Client: What is this target? Its sequence is: MNVTDLVRHARLVQVTRETLPEVHAMWLEAADWMKSQGINQWIASQLTLEAVDYCYSIGYMFIAKSDGESIGTFFLVKAEPDLWGDEGNQADCAYLHRLVVKRAYAGLGLGYRLLDLAAERLREQNLQVFRLDCMADSPKLNELYRKAGFTFRRRVDGDGWSANLYEKPLN

My starting design, a 64-residue minibinder, is: MKRARRFYLDAHARVFARGTAGRFFDLARQAARFFRENGDREMEQISLSEAETGLFDFSLLDRY

The predicted pose of the binder on its target:
Amino acid sequence: MNVTDLVRHARLVQVTRETLPEVHAMWLEAADWMKSQGINQWIASQLTLEAVDYCYSIGYMFIAKSDGESIGTFFLVKAEPDLWGDEGNQADCAYLHRLVVKRAYAGLGLGYRLLDLAAERLREQNLQVFRLDCMADSPKLNELYRKAGFTFRRRVDGDGWSANLYEKPLN
Amino acid sequence: MKRARRFYLDAHARVFARGTAGRFFDLARQAARFFRENGDREMEQISLSEAETGLFDFSLLDRY
Repeated sequence: MNVTDLVRHARLVQVTRETLPEVHAMWLEAADWMKSQGINQWIASQLTLEAVDYCYSIGYMFIAKSDGESIGTFFLVKAEPDLWGDEGNQADCAYLHRLVVKRAYAGLGLGYRLLDLAAERLREQNLQVFRLDCMADSPKLNELYRKAGFTFRRRVDGDGWSANLYEKPLN
Repeated sequence: MKRARRFYLDAHARVFARGTAGRFFDLARQAARFFRENGDREMEQISLSEAETGLFDFSLLDRY
């Protein structure tokens, strides 16, 4: 299977309780890779199956598949007041978290493809705004979101962390 | 104080499950200070444990 077909054939499959361990494994791979790169965004000991199950219970969790192969995952919620404040409760918004492309498929533009698939799903639900965030000190993620058409809104700082908040109109 | 406990436990769960590690630690330290200043020793100790270990006990959501 060539790279163009891999990207083009990617589709979302909604996660079930039976596939939660697969999501968990992808989270752990991403955390291990980030650690190897000096990126302290995720700590593997915090990425428990219980945390995956919690996300499943409060939002919409997906695996991206291409020709029978799982290539990545992400998680969507419709409210994010913890980081966005009152704006995080606005109707017609969705928030993406835990975006992962498996290391075997890295460097092929699949991050952009997964964001497009997410946007398509959100348009089908008549949502108007697609939001996400990343560490302010992550040049690669900030570049990904800007090139994917997201607009920077603001930076939020805390003790030992920071986040850049992004949004993109869906219509 | 019950409402404050629930508010922080809900936020801790969300940040633990979908936030960055740094944000979780910051939230845990903030909660520990808040509960200390308000005389809630139980929640202070829970929050300090979260700040030390980086772990959240999801069973707490059923307790409060």

Consultant: It is a GNAT family N-acetyltransferase from Paenibacillaceae, or possibly one domain of it. The site spans the target's helical Q46, A51, Y54 and C55, its strand residues F75, H97 and W161, and loops carrying Q41, I43, D82, R98 and D159. Every structure and binding effect here is a computed estimate, not a measurement. Each round is compared with the parent sequence, the best design so far.

Client: In the binder's first helix, A11 grazes target D82, while A17 rests on target Y54 and hydrogen-bonds through its backbone to R98. With A11→S and A17→P, would the binder hold on more firmly?

Consultant: No, far less firmly, by prediction. No reliable pose emerges. Proline may distort the helix end, though the mutations aren't separated.

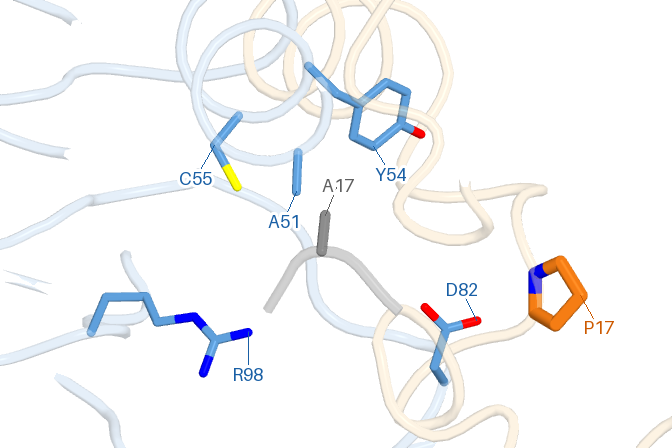
A17→P overlaid on the parent's pose near target Y54 and R98, with the old side chain gray, the new one orange and target residues blue. The close-ups each come from a single predicted structure, whose polar contacts are dashed; only those that persist from model to model count as bonds in the text.

Client: Binder L61 only brushes target Y54. Does pairing L61→I with A17→D raise, lower or preserve binding?

Consultant: It lowers predicted binding sharply, again without a trustworthy pose. Burying a charge against Y54 could be costly, but L61→I may contribute.

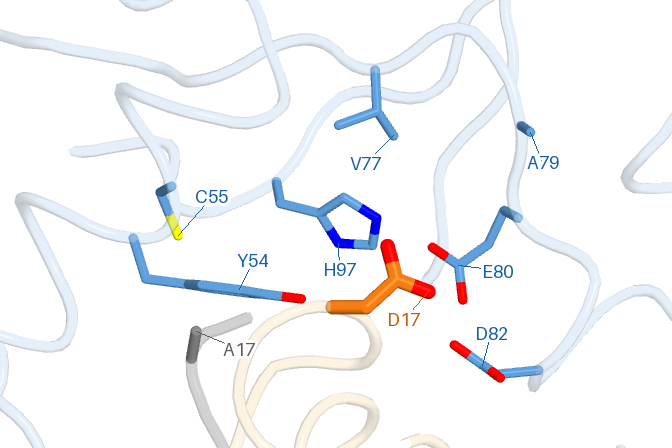
A17→D overlaid on the parent's pose near target Y54, C55 and D82.

Client: F58, in the binder's fourth helix, lies against target E50, A51 and Y54. Does F58→I compromise recognition?

Consultant: No, predicted recognition is about the same, and the parent sequence stays. Isoleucine loses A51 but keeps E50 and Y54, so a sizeable aliphatic group seems able to replace the ring.

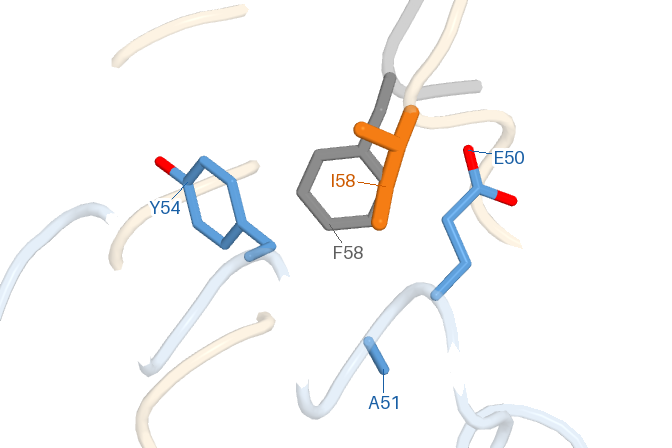
F58→I beside target E50, A51 and Y54.

Client: Binder loop residue R18 touches target F75, V77 and H97, hydrogen-bonds to A79's backbone and forms salt bridges with E80 and D82. Does R18→G improve recognition?

Consultant: Yes, predicted recognition improves, and G18 is carried forward. Glycine only skims target C55, H97 and R98, but binder F16 gains a backbone bond to R98 and A17 reaches A51. Perhaps arginine fits this partly hydrophobic pocket poorly despite its salt bridges.

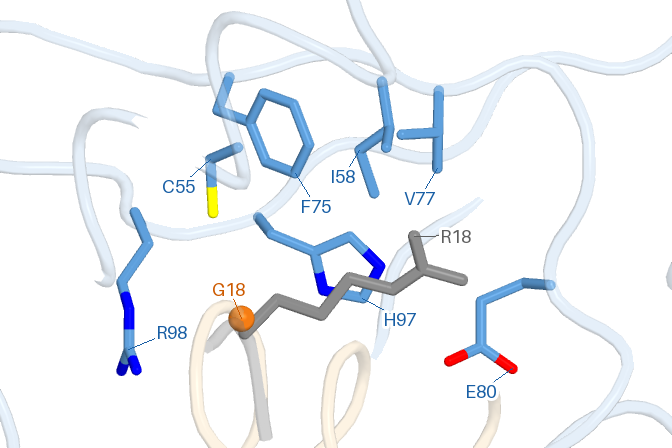
R18→G among target F75, V77, E80 and H97.

Client: In the binder's second helix, A21 makes a backbone-to-backbone hydrogen bond with target Q41 and touches I43. R23 pairs with target E80 and leans on L83 and W161. Would A21→L with R23→I tighten the hold?

Consultant: No, the modelled hold is much weaker. The hydrophobic contacts persist, but the Q41 bond and E80 salt bridge vanish, as does binder G19's backbone bond to R98. Lost polar pairing is a plausible cause, and either mutation could be responsible.

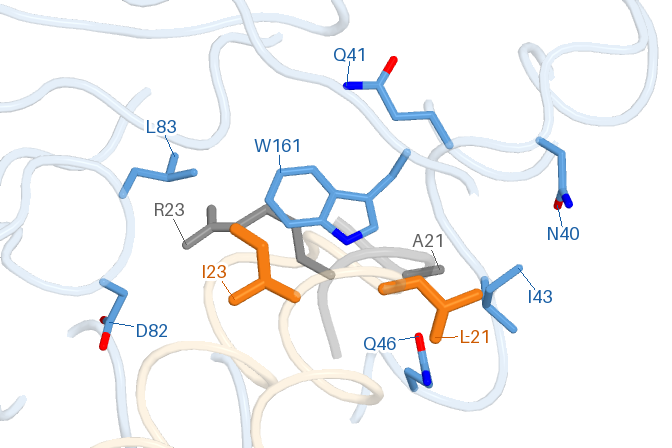
A21→L and R23→I near target Q41, I43, L83 and W161.

Client: Binder G18 hardly reaches the target, and M43, in the third helix, has no lasting contact. What do G18→Y and M43→L do to binding?

Consultant: They raise it in the prediction, and both join the parent sequence. Tyrosine nestles against target C55, I58, F75 and H97, a largely hydrophobic pocket that should suit a ring. Binder L43 still makes no stable contact, though this round cannot divide the credit.

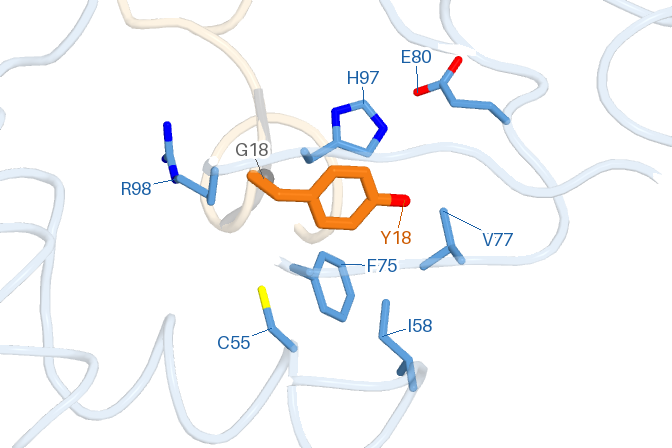
G18→Y among target C55, I58, F75 and H97.

Client: Binder A17 now sits against target A51 and Y54, still bonded to R98. Does A17→V harm recognition?

Consultant: Yes, predicted recognition suffers badly. Valine keeps those contacts and adds C55, but binder Y18 loses I58 and V15 loses D82. The branched side chain probably crowds a tight spot and displaces its neighbours.

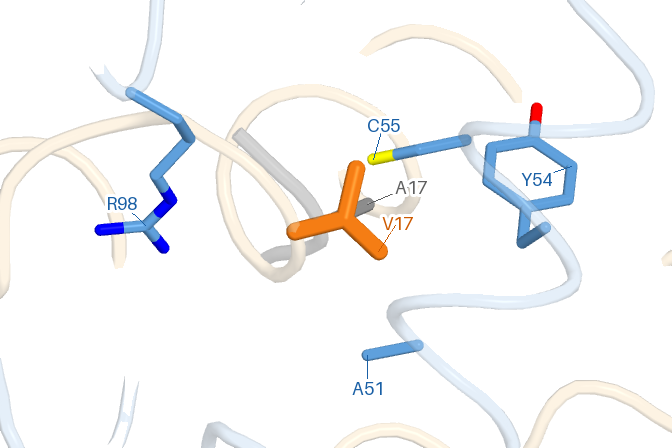
A17→V beside target A51, Y54, C55 and R98.

Client: Does A21→K, at the binder's contact with target Q41 and I43, give better recognition?

Consultant: No, it is predicted to worsen. Lysine keeps both contacts, yet binder Y18 slips off I58 and G19 loses its R98 bond. As with leucine, a larger side chain may shift the preceding loop.

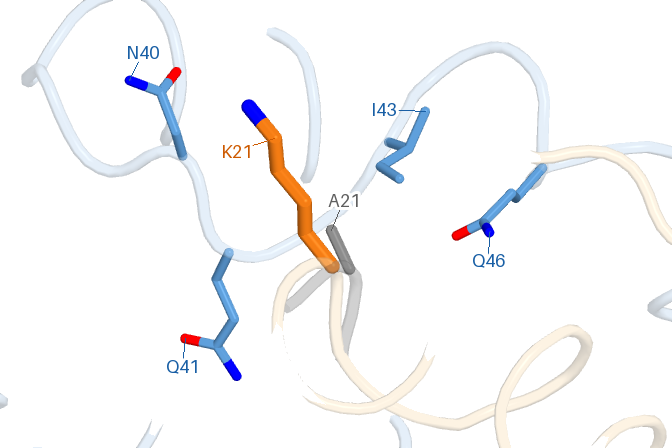
A21→K near target Q41 and I43.

Client: Binder D26, in the second helix, touches target D159 and W161, hydrogen-bonding to the former's backbone and to the latter. It also sits near D159's negative charge. Would D26→L grip more firmly?

Consultant: No, the computed grip is far weaker. Leucine lies on G158 and D159 but gives up the hydrogen bonds and W161. Those bonds apparently outweigh any repulsion between the aspartates.

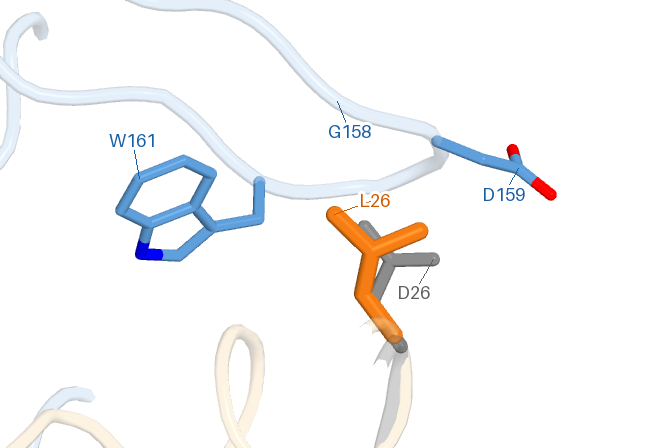
D26→L beside target G158, D159 and W161.

Client: Binder F16, in the first helix, covers target Q46 and A51, next to A17 on A51 and Y54. Do F16→L and A17→T together raise, lower or preserve binding?

Consultant: They lower expected binding greatly. Leucine keeps Q46 and bonds through its backbone to R98, but loses A51. Threonine retains alanine's contacts, yet branches like valine and may crowd the site similarly. Neither can be blamed alone.

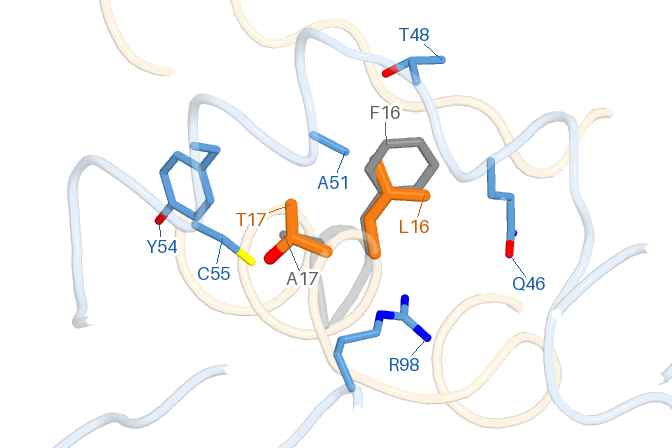
F16→L and A17→T near target Q46, A51, Y54 and R98.

Client: The binder's own E50, in its third helix, has no persistent target contact. Does E50→L compromise recognition?

Consultant: No, modelled recognition improves, so L50 is kept. Leucine makes no steady contact either. Binder Y18 gains a backbone bond to target H97 while R29 loses one to D159's backbone, which doesn't clearly explain the gain. An effect on the binder's fold is possible.

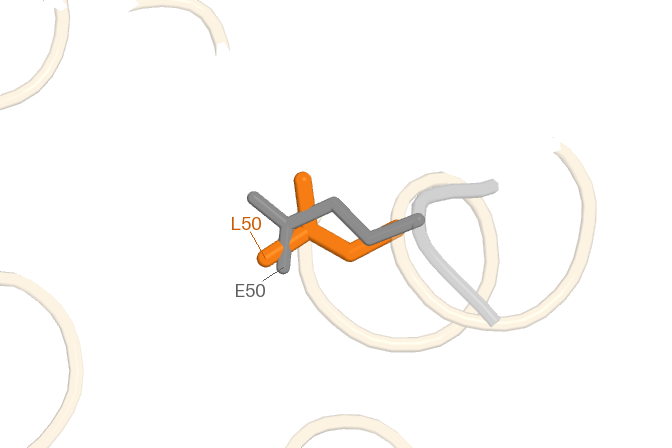
E50→L, with no target residue close enough to be drawn.

Client: Binder D26 bonds to target D159 and W161, and L61 is at the fringe of Y54. Does D26→L with L61→M improve recognition?

Consultant: No, predicted recognition falls steeply, with no dependable pose. D26→L was damaging alone, so it is the likelier cause, and methionine offers no rescue.

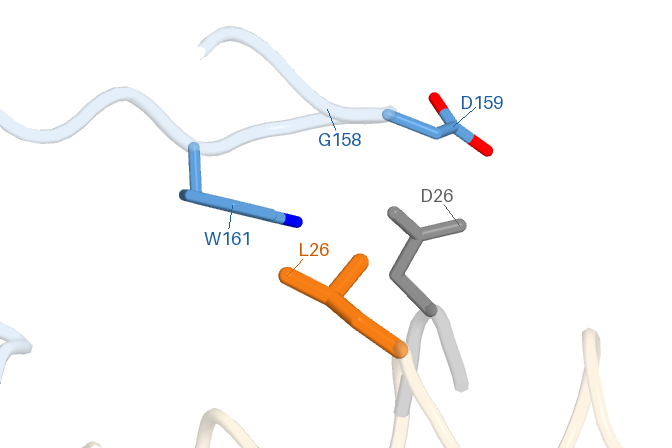
D26→L overlaid on the parent's pose near target G158, D159 and W161.

Client: Would A17→I, where the binder's alanine meets target A51 and Y54, strengthen the hold?

Consultant: No, it weakens greatly in the prediction. Isoleucine reaches target W27 and C55 too, but binder F16 loses A51, Y18 loses C55 and V15 loses D82. As with valine, added bulk seems to cost the surrounding fit.

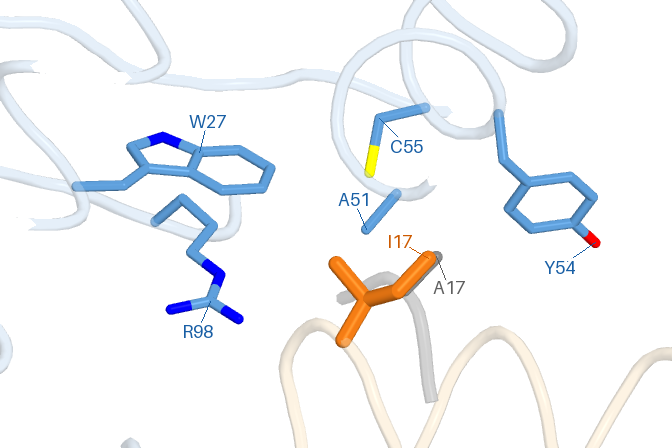
A17→I among target W27, A51, Y54 and C55.

Client: Binder F58 still covers target E50, A51 and Y54. What does F58→A do to binding?

Consultant: It lowers computed binding severely. Alanine makes no lasting target contact. Since isoleucine was tolerated, the need is probably for enough hydrophobic bulk to reach this helix.

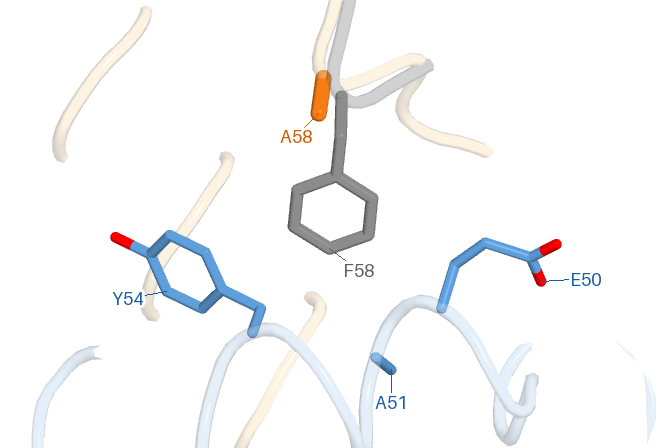
F58→A beside target E50, A51 and Y54.

Client: Binder Y18 contacts target C55, I58, F75 and H97, with a backbone bond to H97. Does Y18→G compromise recognition?

Consultant: Yes, heavily, by prediction. The backbone bond survives, but the packing disappears. With binder L43 unchanged, this isolates the tyrosine's value. Glycine's earlier advantage probably came from removing an ill-suited arginine.

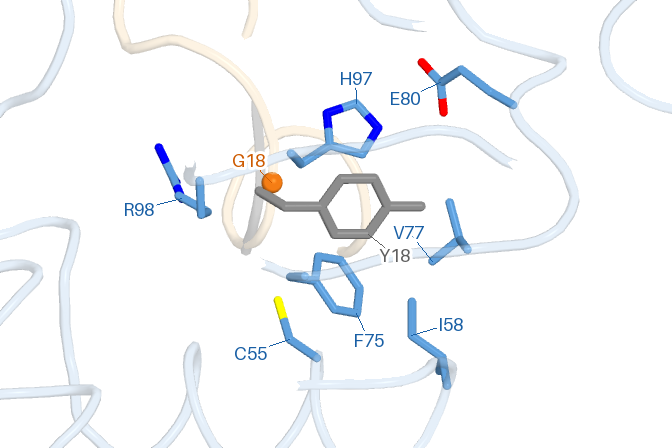
Y18→G among target C55, I58, F75 and H97.

Client: R14, in the binder's first helix, forms a salt bridge with target D82. Does R14→S improve recognition?

Consultant: No, predicted recognition worsens. Serine merely grazes Y54, and binder V15 and Y18 lose D82 and I58 respectively. Binder R23 now pairs with D82, but apparently cannot replace an anchor on the first helix.

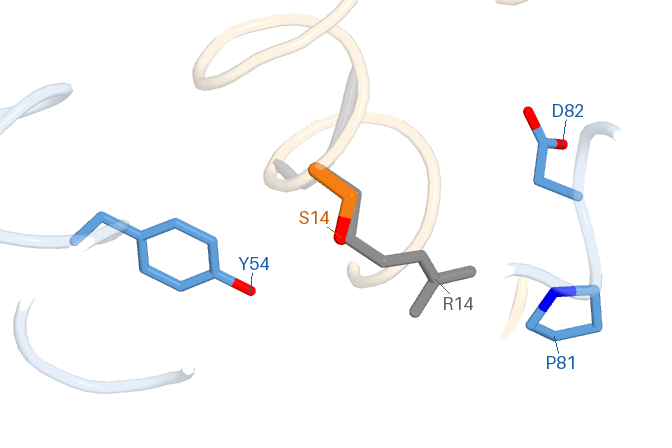
R14→S near target Y54, P81 and D82.

Client: Beside the binder's pocket-filling Y18, G19 bonds through its backbone to target R98. Would Y18→Q with G19→E hold more firmly?

Consultant: No, far less firmly in the model. Glutamine keeps F75 and H97 but loses C55, I58 and the H97 backbone bond. Glutamate keeps the R98 bond while approaching the target's acidic E80 and D133. Poorer filling and repulsion could both contribute.

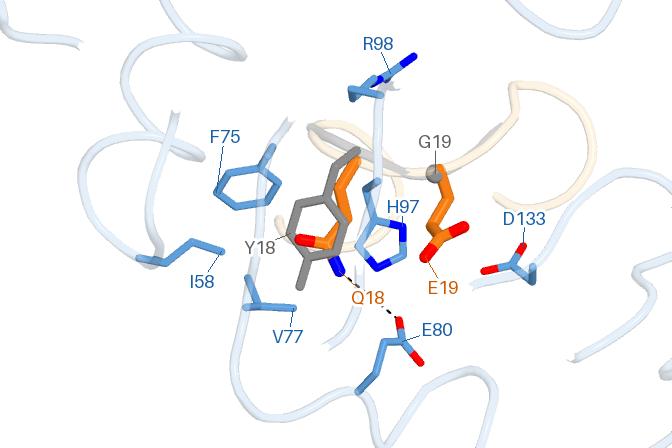
Y18→Q and G19→E near target F75, E80, H97 and D133.

Client: Which design comes out best overall?

Consultant: The one carrying R18→Y, M43→L and E50→L. It has a confidently modelled interface and is predicted to bind far better than the start. Its sequence is: MKRARRFYLDAHARVFAYGTAGRFFDLARQAARFFRENGDRELEQISLSLAETGLFDFSLLDRY

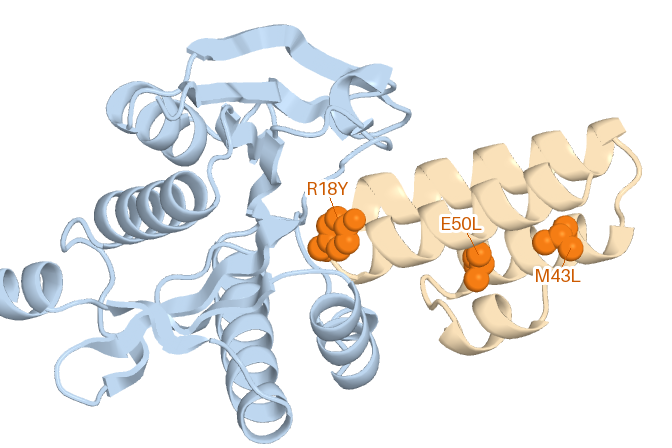
The final complex, with the target pale blue, the binder pale orange and side chains that differ from the start as orange spheres.

Client: So what does this target want from a binder?

Consultant: The predictions favor tyrosine at binder position 18, filling the target's C55, I58, F75 and H97 pocket, between a small A17 and G19, whose backbones bond to target R98. They favor a large hydrophobic residue at binder 58, phenylalanine or isoleucine, against target Y54, and alanine at 21 beside target Q41 and I43. Binder R14 suits target D82, and binder D26 supplies hydrogen bonds to target D159 and W161. Binder L50 helps for unclear reasons, while F16, R23 and L43 are worth retaining without separate evidence for each.

The predictions argue against enlarging binder 17 or 21, stripping the bulk from 18 or 58, or trading R14 for serine or D26 for leucine. More tentatively, they also disfavor an acid at binder 19, close to the target's own acidic residues.